# Side-chain changes in a nanobody against a Pilimelia YbaB/EbfC family protein

Target, a YbaB/EbfC DNA-binding family protein from Pilimelia: MRSSGGRDADRALAARVDGTYARFQRIREGAEALRRELSSLRVSVSSPDACVRATVDARGRLVDLHLDGSRCVGIDPAILARLITATVGEAAAQATAQVRSHVAAQLPESPAAPDLLADGDASGLLGRYAPGGPHSAGGRP

Starting binder, a nanobody (VHH) of 115 residues: QVQLQESGGGLVQAGGSLRLSCAASGSIGSILRWTWYRQAPGKQREWVATMFFTGTTVYASSVEGRFTLSRDNAKNTVYLQMNSLKPEDTAVYYCNLETQRGDYWGQGTQVTVSS

The two are predicted to dock like this:
């Protein structure tokens, strides 16, 4: 009595579950790869005269600042301060652009990818999927 | 390809003013910075002013307070307003546009300041 029709319906349901699980696993793997790439991301920008070089991380935090002594000679300190500030801001803007590019490459199938970039930086991504984030076991921010 | 067209150069008396324009055309993409350089005969090319992606402007000490950058994003154009011109400002002025796709230069425009 339980004919081939019932077994066909069970197989169809199992195939849909397997397909959904496979899509979820690809999204999770992409998110993990993205986290690894962003944790090591460094963006460096030099000022126009190469006097200043600023390096930021994926969050736009300044991680290195280099002043070339020979190229900075004679620069008014107020001008140098503005040049440093502008160079750091430029590096942060480029880092944001690179984060968006990495998200697009690793999570193209994810409906959540646009939401992960809603604030325009990596802060949500690093907190959301990092160890101890709201999506990890036992963790909290 | 991106092409840059400078304009606005010419001959002016000391103390006068000129406004240089640099217009970009073609597949420009994301603009990172606009920079003006100048080169007088027999001298090295000198940085004059830069507008960063954020709109922040920085100037060389020799022109600070006299020159002002501005832009028109709808026209992909940057302007250099040069006031209180001096004979030592005489040079060929070059526009540089840095984008994520590449680095582009104009042909230059002559500025001559007579005493």
């Amino acid at each position: 009595m339980r004919s081939s029709g019932g077994r066909d319906a069970d197989r169809a349901l199992a195939a849909r579950v397997d397909g959904t699980y496979a899509r979820f696993q690809r999204i999770r793997e992409g998110a993990e790869a993205l986290r690894r790439e962003l944790s090591s991301l460094r963006v460096s920008v030099s000022s126009p005269d190469a006097c200043v070089r600023a390096t930021v991380d994926a969050r736009g935090r300044l991680v290195d600042l280099h002043l070339d002594g020979s190229r900075c000679v004679g620069i008014d300190p107020a001008i140098l301060a503005r040049l440093i500030t502008a160079t750091v801001g430029e590096a942060a803007a480029q880092a944001t652009a690179q984060v968006r590019s990495h998200v697009a490459a690793q999570l193209p199938e994810s409906p959540a990818a646009p939401d992960l970039l809603a604030d325009g930086d990596a802060s949500g991504l690093l907190g959301r999927y990092a160890p101890g984030g709201p999506h990890s076991a036992g963790g909290r921010p | 390809q991106v092409q840059l067209q400078e304009s606005g150069g010419g001959l002016v008396q000391a103390g006068g003013s000129l406004r240089l324009s640099c217009a970009a055309s073609g597949s420009i993409g994301s603009i990172l910075r606009w920079t003006w350089y100048r080169q007088a005969p027999g001298k090295q090319r000198e940085w004059v002013a830069t507008m960063f992606f954020t709109g922040t402007t920085v100037y060389a000490s020799s022109v600070e307070g006299r020159f002002t950058l501005s832009r028109d994003n709808a026209k992909n154009t940057v302007y250099l307003q040069m006031n209180s011109l001096k004979p030592e400002d005489t040079a060929v002025y070059y526009c540089n546009l840095e984008t994520q796709r590449g680095d582009y230069w104009g042909q230059g425009t002559q500025v001559t300041v007579s005493s």

The site on the target combines a strand and loop around Ser46 and Pro48 with a helical face running from Arg82 past Ala93. In the starting model, binder Arg33 hydrogen-bonds to the backbone of target Ser46, while binder Trp47 and Thr50 rest on target Pro48. The binder's CDR2 lies along the helix, and its framework residue Glu64 forms a salt bridge with target Arg82. Numbering is sequential along each chain and follows no antibody scheme.

None of these binders has been made or assayed; all structures and binding effects are computed. Each mutant carries one change to the binder and is compared with the parent sequence, meaning the best design up to that point.

## CDR contacts with the target's helix and loop

If Thr56Phe is applied to the binder, predicted binding goes down. In the parent sequence, Thr56 of CDR2 packs against Ala86 on the target helix. The mutant has no reliable modelled pose, so its contacts are unknown, but a phenyl ring may be too bulky for this close approach to the helix.

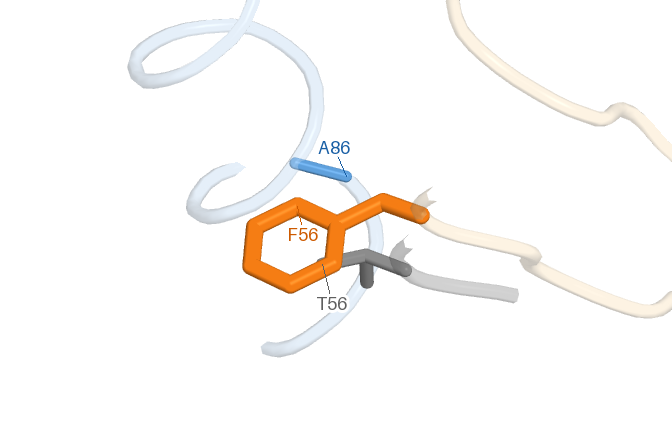
Thr56Phe beside target Ala86, with the old side chain in gray, the new one in orange and the target in blue. Here and below, any dashes link polar atoms that lie close in one sampled model; some don't hold up in repeat predictions, and the text doesn't count them.

The predicted effect of Arg33Tyr on binding is strongly favorable. Arg33, in CDR1, hydrogen-bonds only to the backbone of target Ser46, whereas the tyrosine bonds to the backbones of Ser46 and Ser47 and packs against both serines and Pro48. A rigid ring with a hydroxyl plausibly suits this loop because it offers both a flat surface and a polar group.

Elsewhere, binder Tyr37 gains packing and a hydrogen bond with target Asp49, and binder Leu32 reaches target Gln94. Binder Trp47 and Phe53 lose their contacts with target Pro48 and Ala93, respectively. This mutant becomes the parent sequence.

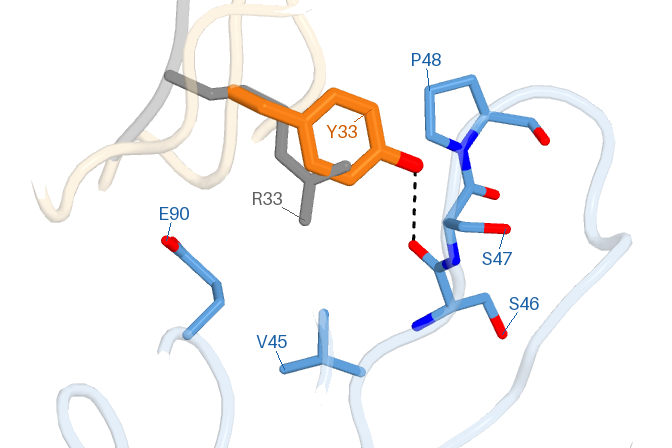
Arg33Tyr with target Val45, Ser46, Ser47, Pro48 and Glu90.

Under Gln100Asn, the computed affinity moves sharply downward. Gln100, in CDR3, hydrogen-bonds to target Gln94, and the mutant cannot be placed on the target with confidence. Asparagine keeps the amide but is one methylene shorter, which suggests that reach matters here.

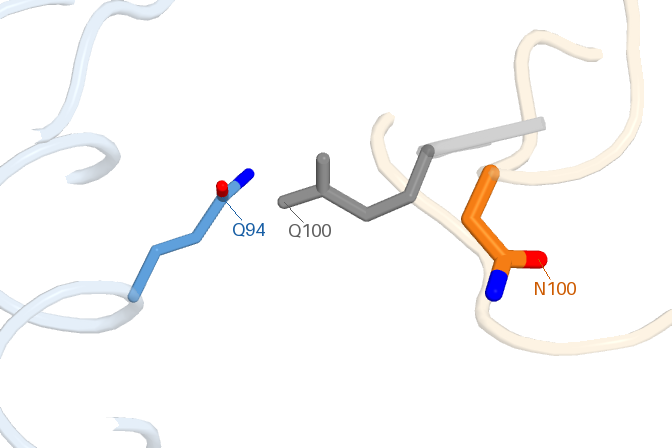
Gln100Asn near target Gln94.

## CDR2 and the helical face

With Phe52Ile, binding is expected to fall steeply. Binder Phe52 lies across target Leu83, Ala86 and Glu90, spanning about two helical turns. No dependable pose emerges for the mutant. Isoleucine is also hydrophobic, but its branched shape probably cannot reproduce the broad face of the ring.

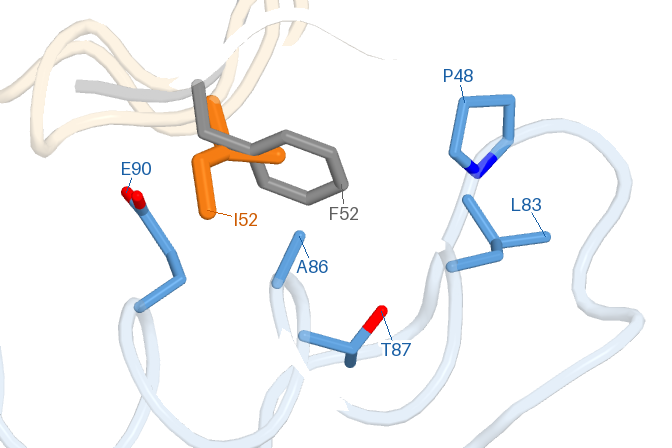
Phe52Ile laid onto the parent's pose, with target Pro48, Leu83, Ala86, Thr87 and Glu90.

Thr56Asn has a strongly unfavorable effect on predicted binding, and the model no longer settles on a pose. Asparagine is close to threonine in size, so bulk alone does not account for the sensitivity of this position. The methyl group of threonine may be what suits the nonpolar side chain of target Ala86.

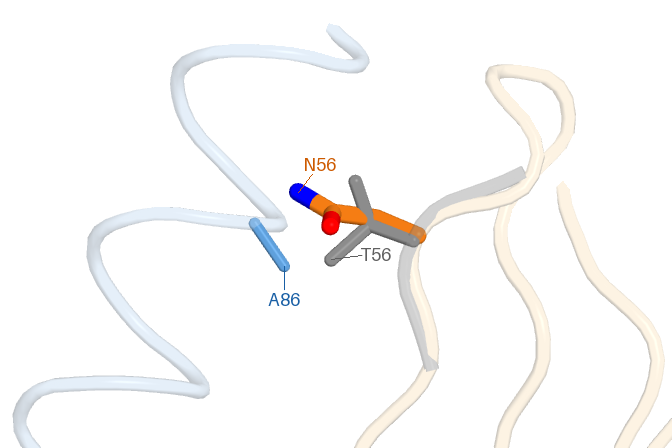
Thr56Asn laid onto the parent's pose, beside target Ala86.

Under Phe52Ala, the modelled affinity moves downward. The binder adopts a different pose, in which Ala52 touches target Glu90 and Leu125 and the ring's former contacts with Leu83 and Ala86 are absent. The loss is smaller than with isoleucine, but the altered pose makes this a poor guide to how a small residue fits the original site.

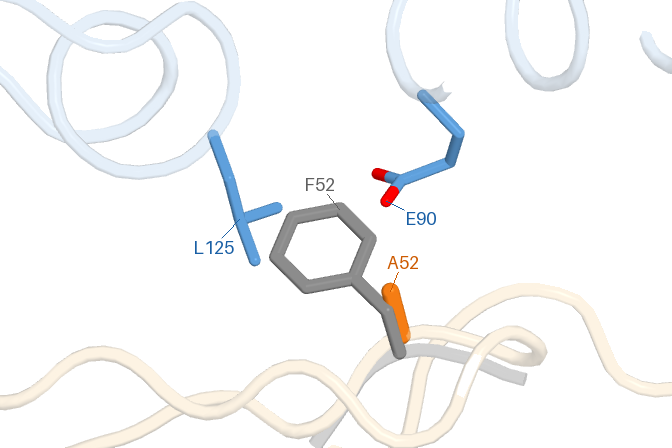
Phe52Ala with target Glu90 and Leu125, the parent binder laid onto the mutant's pose.

If Tyr59Ser is introduced, predicted binding drops substantially. Tyr59, in CDR2, only grazes target Ile79, yet the mutant's placement becomes uncertain. The contacts do not explain so large an effect; the side chain may instead support the binder's own structure.

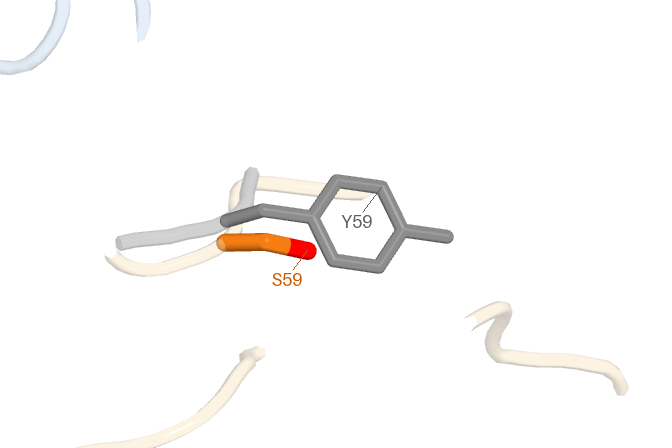
Tyr59Ser, with no target residue close enough to be drawn.

The computed effect of Phe53Lys is essentially null. Both residues hydrogen-bond to target Glu90 through their own backbone, and the lysine forms no salt bridge with it. The ring therefore appears dispensable.

Other contacts are exchanged: binder Trp47 gains target Leu83, and binder Phe52 gains target Val45 and Ser47. Binder Leu32 and Tyr37 lose their packing on target Gln94 and Asp49, respectively, and binder Tyr33 loses its bond to target Ser46. The parent sequence is retained.

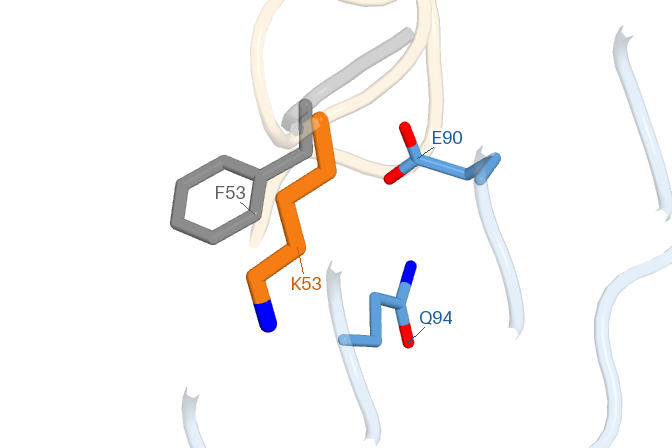
Phe53Lys with target Glu90 and Gln94, the parent binder laid onto the mutant's pose.

Under Thr56Asp, the predicted affinity falls markedly, and no credible pose remains. A carboxylate is a poor partner for the methyl group of target Ala86, and the nearby target Arg82 evidently does not compensate. Together, the three replacements suggest that this contact needs a compact, partly nonpolar side chain.

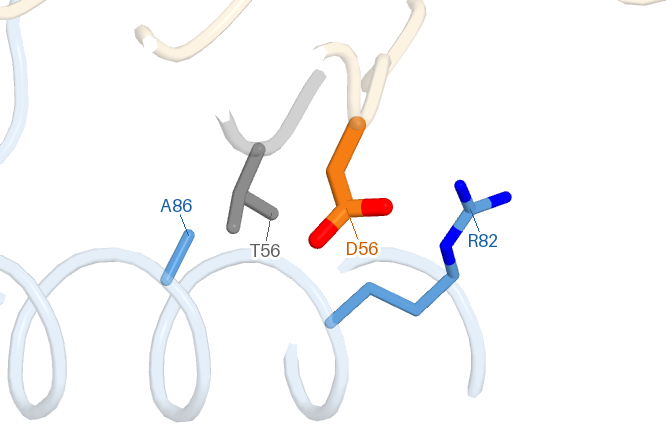
Thr56Asp near target Arg82 and Ala86.

## The binder surface over target Pro48

If Thr50Met is applied, binding is predicted to weaken greatly. Thr50, at the start of CDR2, packs on target Pro48, while the mutant yields no trustworthy pose. The long methionine side chain may not fit the space beside the proline ring.

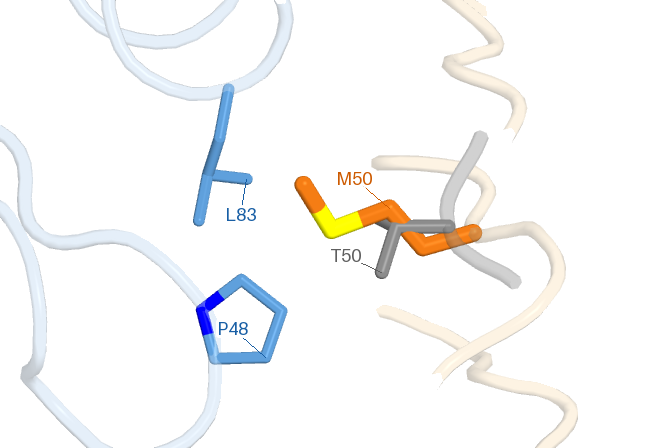
Thr50Met with target Pro48 and Leu83.

The modelled effect of Thr50Val is favorable. Valine keeps the contact with target Pro48 and has nearly the shape of threonine, with a methyl in place of the hydroxyl. Set against methionine, this suggests that added hydrophobicity helps when the side chain stays compact.

Binder Trp47 returns to target Pro48 and leaves target Ile79. Binder Tyr37 adds a hydrogen bond to the backbone of target Asp49, and binder Phe52 extends to target Thr87. The parent sequence now carries Arg33Tyr/Thr50Val.

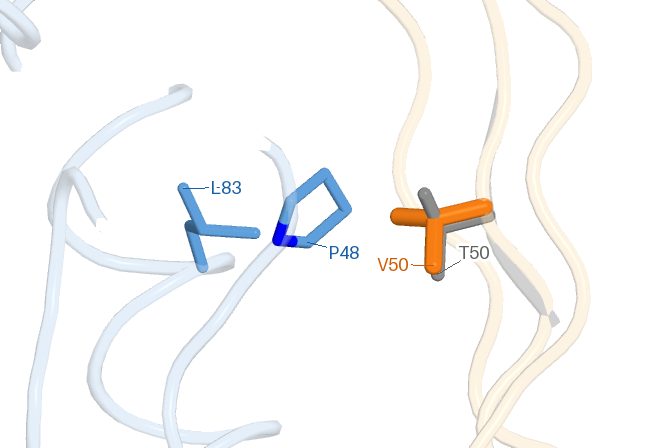
Thr50Val with target Pro48 and Leu83.

## The target helix from Ile79 to Glu90

Under Phe53Ser, the predicted affinity moves upward. Serine preserves the backbone hydrogen bond to target Glu90 and adds a second through its side chain, while binder Leu32 gains packing on the same glutamate. A short hydroxyl donor seems well placed for this carboxylate, making a bond that neither phenylalanine nor lysine provides. The change is carried forward, giving the parent sequence Arg33Tyr/Thr50Val/Phe53Ser.

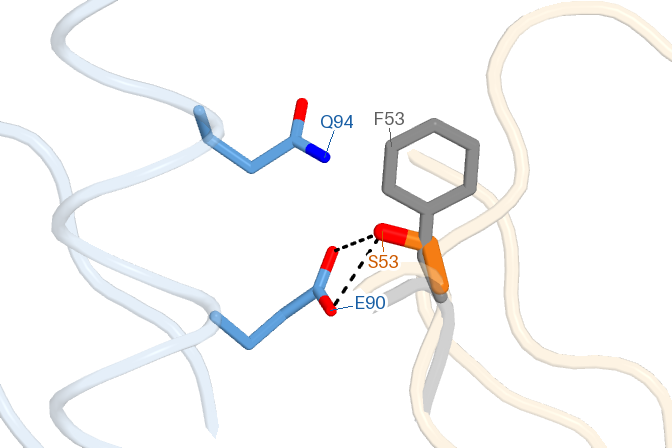
Phe53Ser with target Glu90 and Gln94.

With Tyr59Leu, binding is expected to stay flat, and the parent sequence is kept. Leucine, like tyrosine, makes only marginal contact with target Ile79. Since serine fares badly here, albeit in an earlier parent, the position may need hydrophobic bulk without needing an aromatic ring.

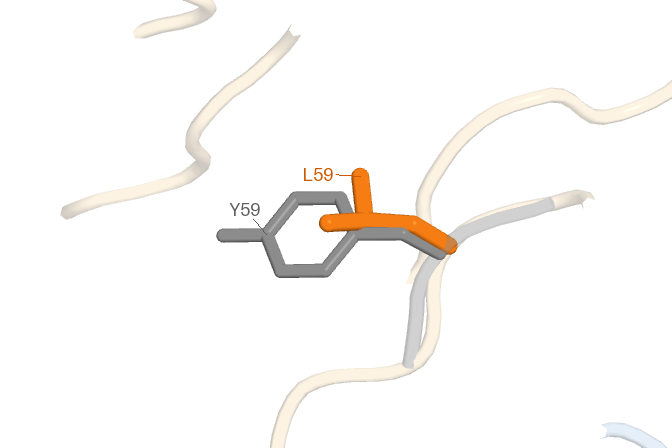
Tyr59Leu, with no target residue within drawing range.

The predicted effect of Phe52His is strongly unfavorable. In this parent, Phe52 covers target Leu83, Ala86, Thr87 and Glu90, whereas the mutant's pose is unresolved. Histidine is flat and aromatic, but it is smaller and more polar, and probably a poorer match for this largely nonpolar patch.

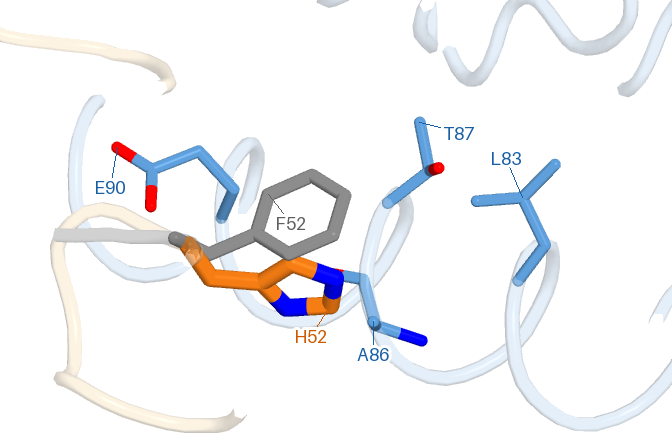
Phe52His laid onto the parent's pose, with target Leu83, Ala86, Thr87 and Glu90.

Under Phe52Leu, the computed affinity likewise moves far downward, with no convincing placement on the target. Leucine retains the nonpolar character that histidine lacks but gives up the flat ring. Covering this stretch of helix appears to take both properties.

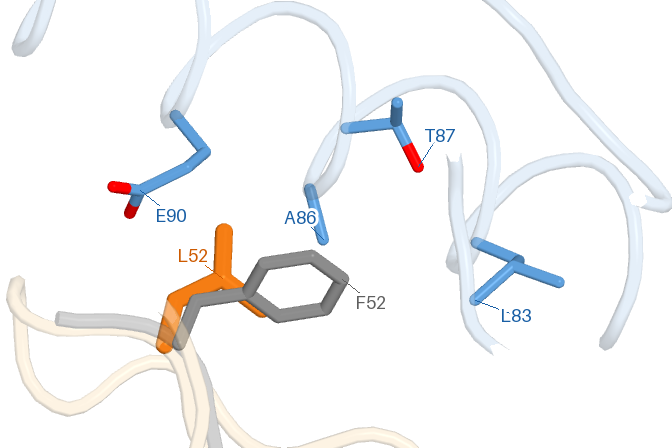
Phe52Leu with target Leu83, Ala86, Thr87 and Glu90.

If Val58Ile is applied, predicted binding stays about level. Both side chains, in CDR2, pack against target Arg82 and Leu83. The extra carbon is accommodated but reaches no new partner, and the parent sequence keeps valine.

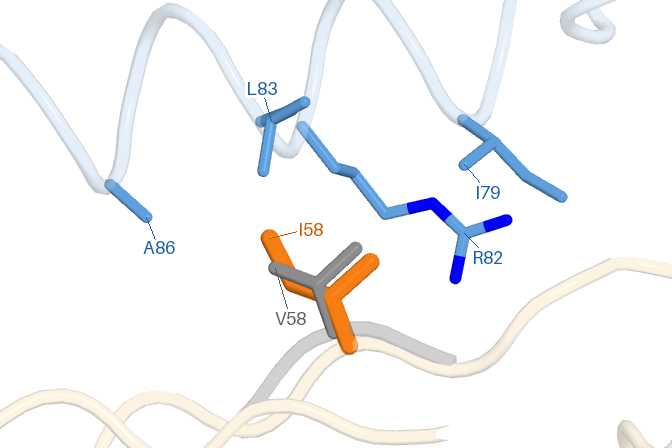
Val58Ile with target Ile79, Arg82, Leu83 and Ala86.

Phe52Ile, now made in the parent containing Val50 and Ser53, again has a strongly unfavorable effect on modelled binding. The ring that spans target Leu83 to Glu90 is removed, and the pose is once more uncertain. The improvements at neighboring positions do not appear to relieve the need for phenylalanine.

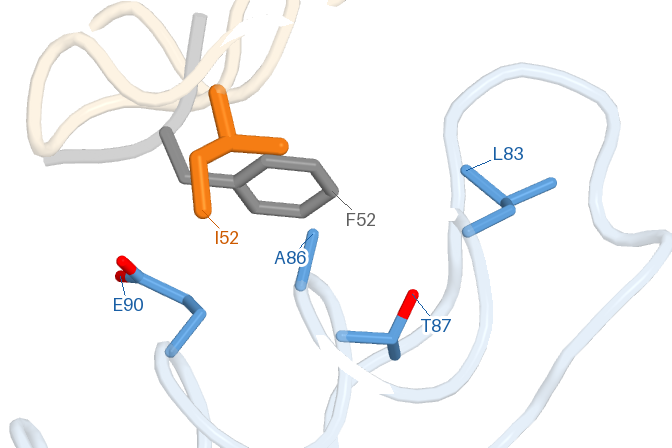
Phe52Ile with target Leu83, Ala86, Thr87 and Glu90.

Under Val58Gln, the predicted affinity declines sharply. Glutamine still packs on target Arg82 and adds a hydrogen bond to it, but the contact with target Leu83 disappears, as does that between binder Leu32 and target Glu90. Because isoleucine keeps the Leu83 contact and is tolerated, nonpolar packing here is probably worth more than the new polar bond.

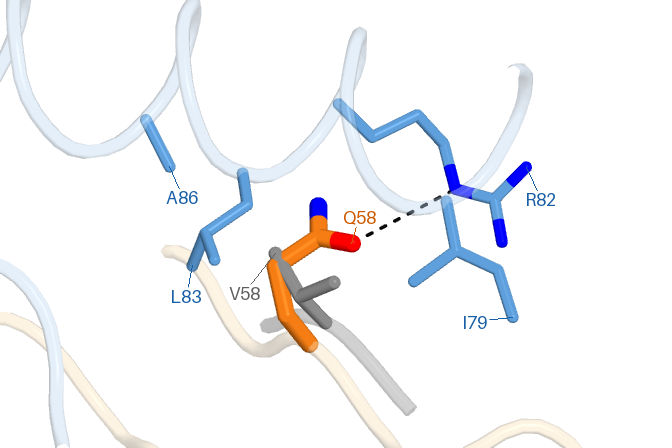
Val58Gln with target Ile79, Arg82, Leu83 and Ala86.

## The complete interface

The best design is Arg33Tyr/Thr50Val/Phe53Ser. It is predicted to bind far better than the starting nanobody, and its interface is modelled with confidence.

Final sequence: QVQLQESGGGLVQAGGSLRLSCAASGSIGSILYWTWYRQAPGKQREWVAVMFSTGTTVYASSVEGRFTLSRDNAKNTVYLQMNSLKPEDTAVYYCNLETQRGDYWGQGTQVTVSS

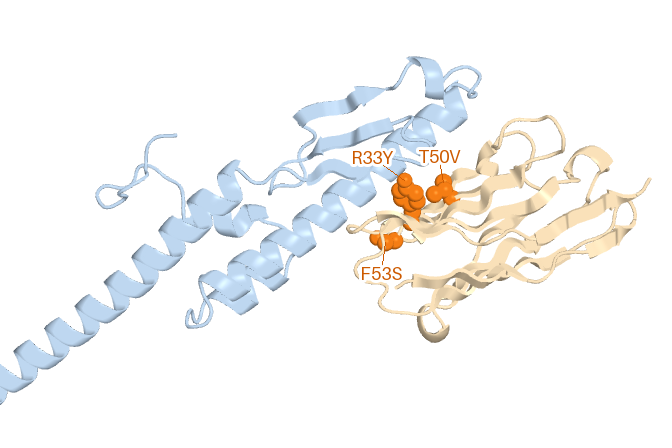
The final complex, with the target in pale blue, the binder in pale orange and the side chains changed by Arg33Tyr/Thr50Val/Phe53Ser as orange spheres.

At the target loop, the predictions favor tyrosine at binder position 33, which combines packing with hydrogen bonds to the backbones of target Ser46 and Ser47. Target Pro48 is best matched by a compact hydrophobic residue, valine, at binder position 50. Binder Thr35 and Trp47 also surround the proline, and binder Tyr37 bonds to target Asp49, although these positions are not varied.

Along the target helix, the predictions favor phenylalanine at binder position 52, threonine at 56, and valine or isoleucine at 58 to cover the patch around target Leu83 and Ala86. The flanking polar residues take polar partners: binder Ser53 for target Glu90, binder Gln100 for target Gln94, and the unvaried binder Glu64 for target Arg82. Binder position 59 accepts tyrosine or leucine despite its minimal contact.

The models disfavor every tested replacement of binder Phe52 or Thr56, a long side chain at position 50, serine at 59 and a shorter amide at 100. They also weigh against trading nonpolar packing at position 58 for a hydrogen bond.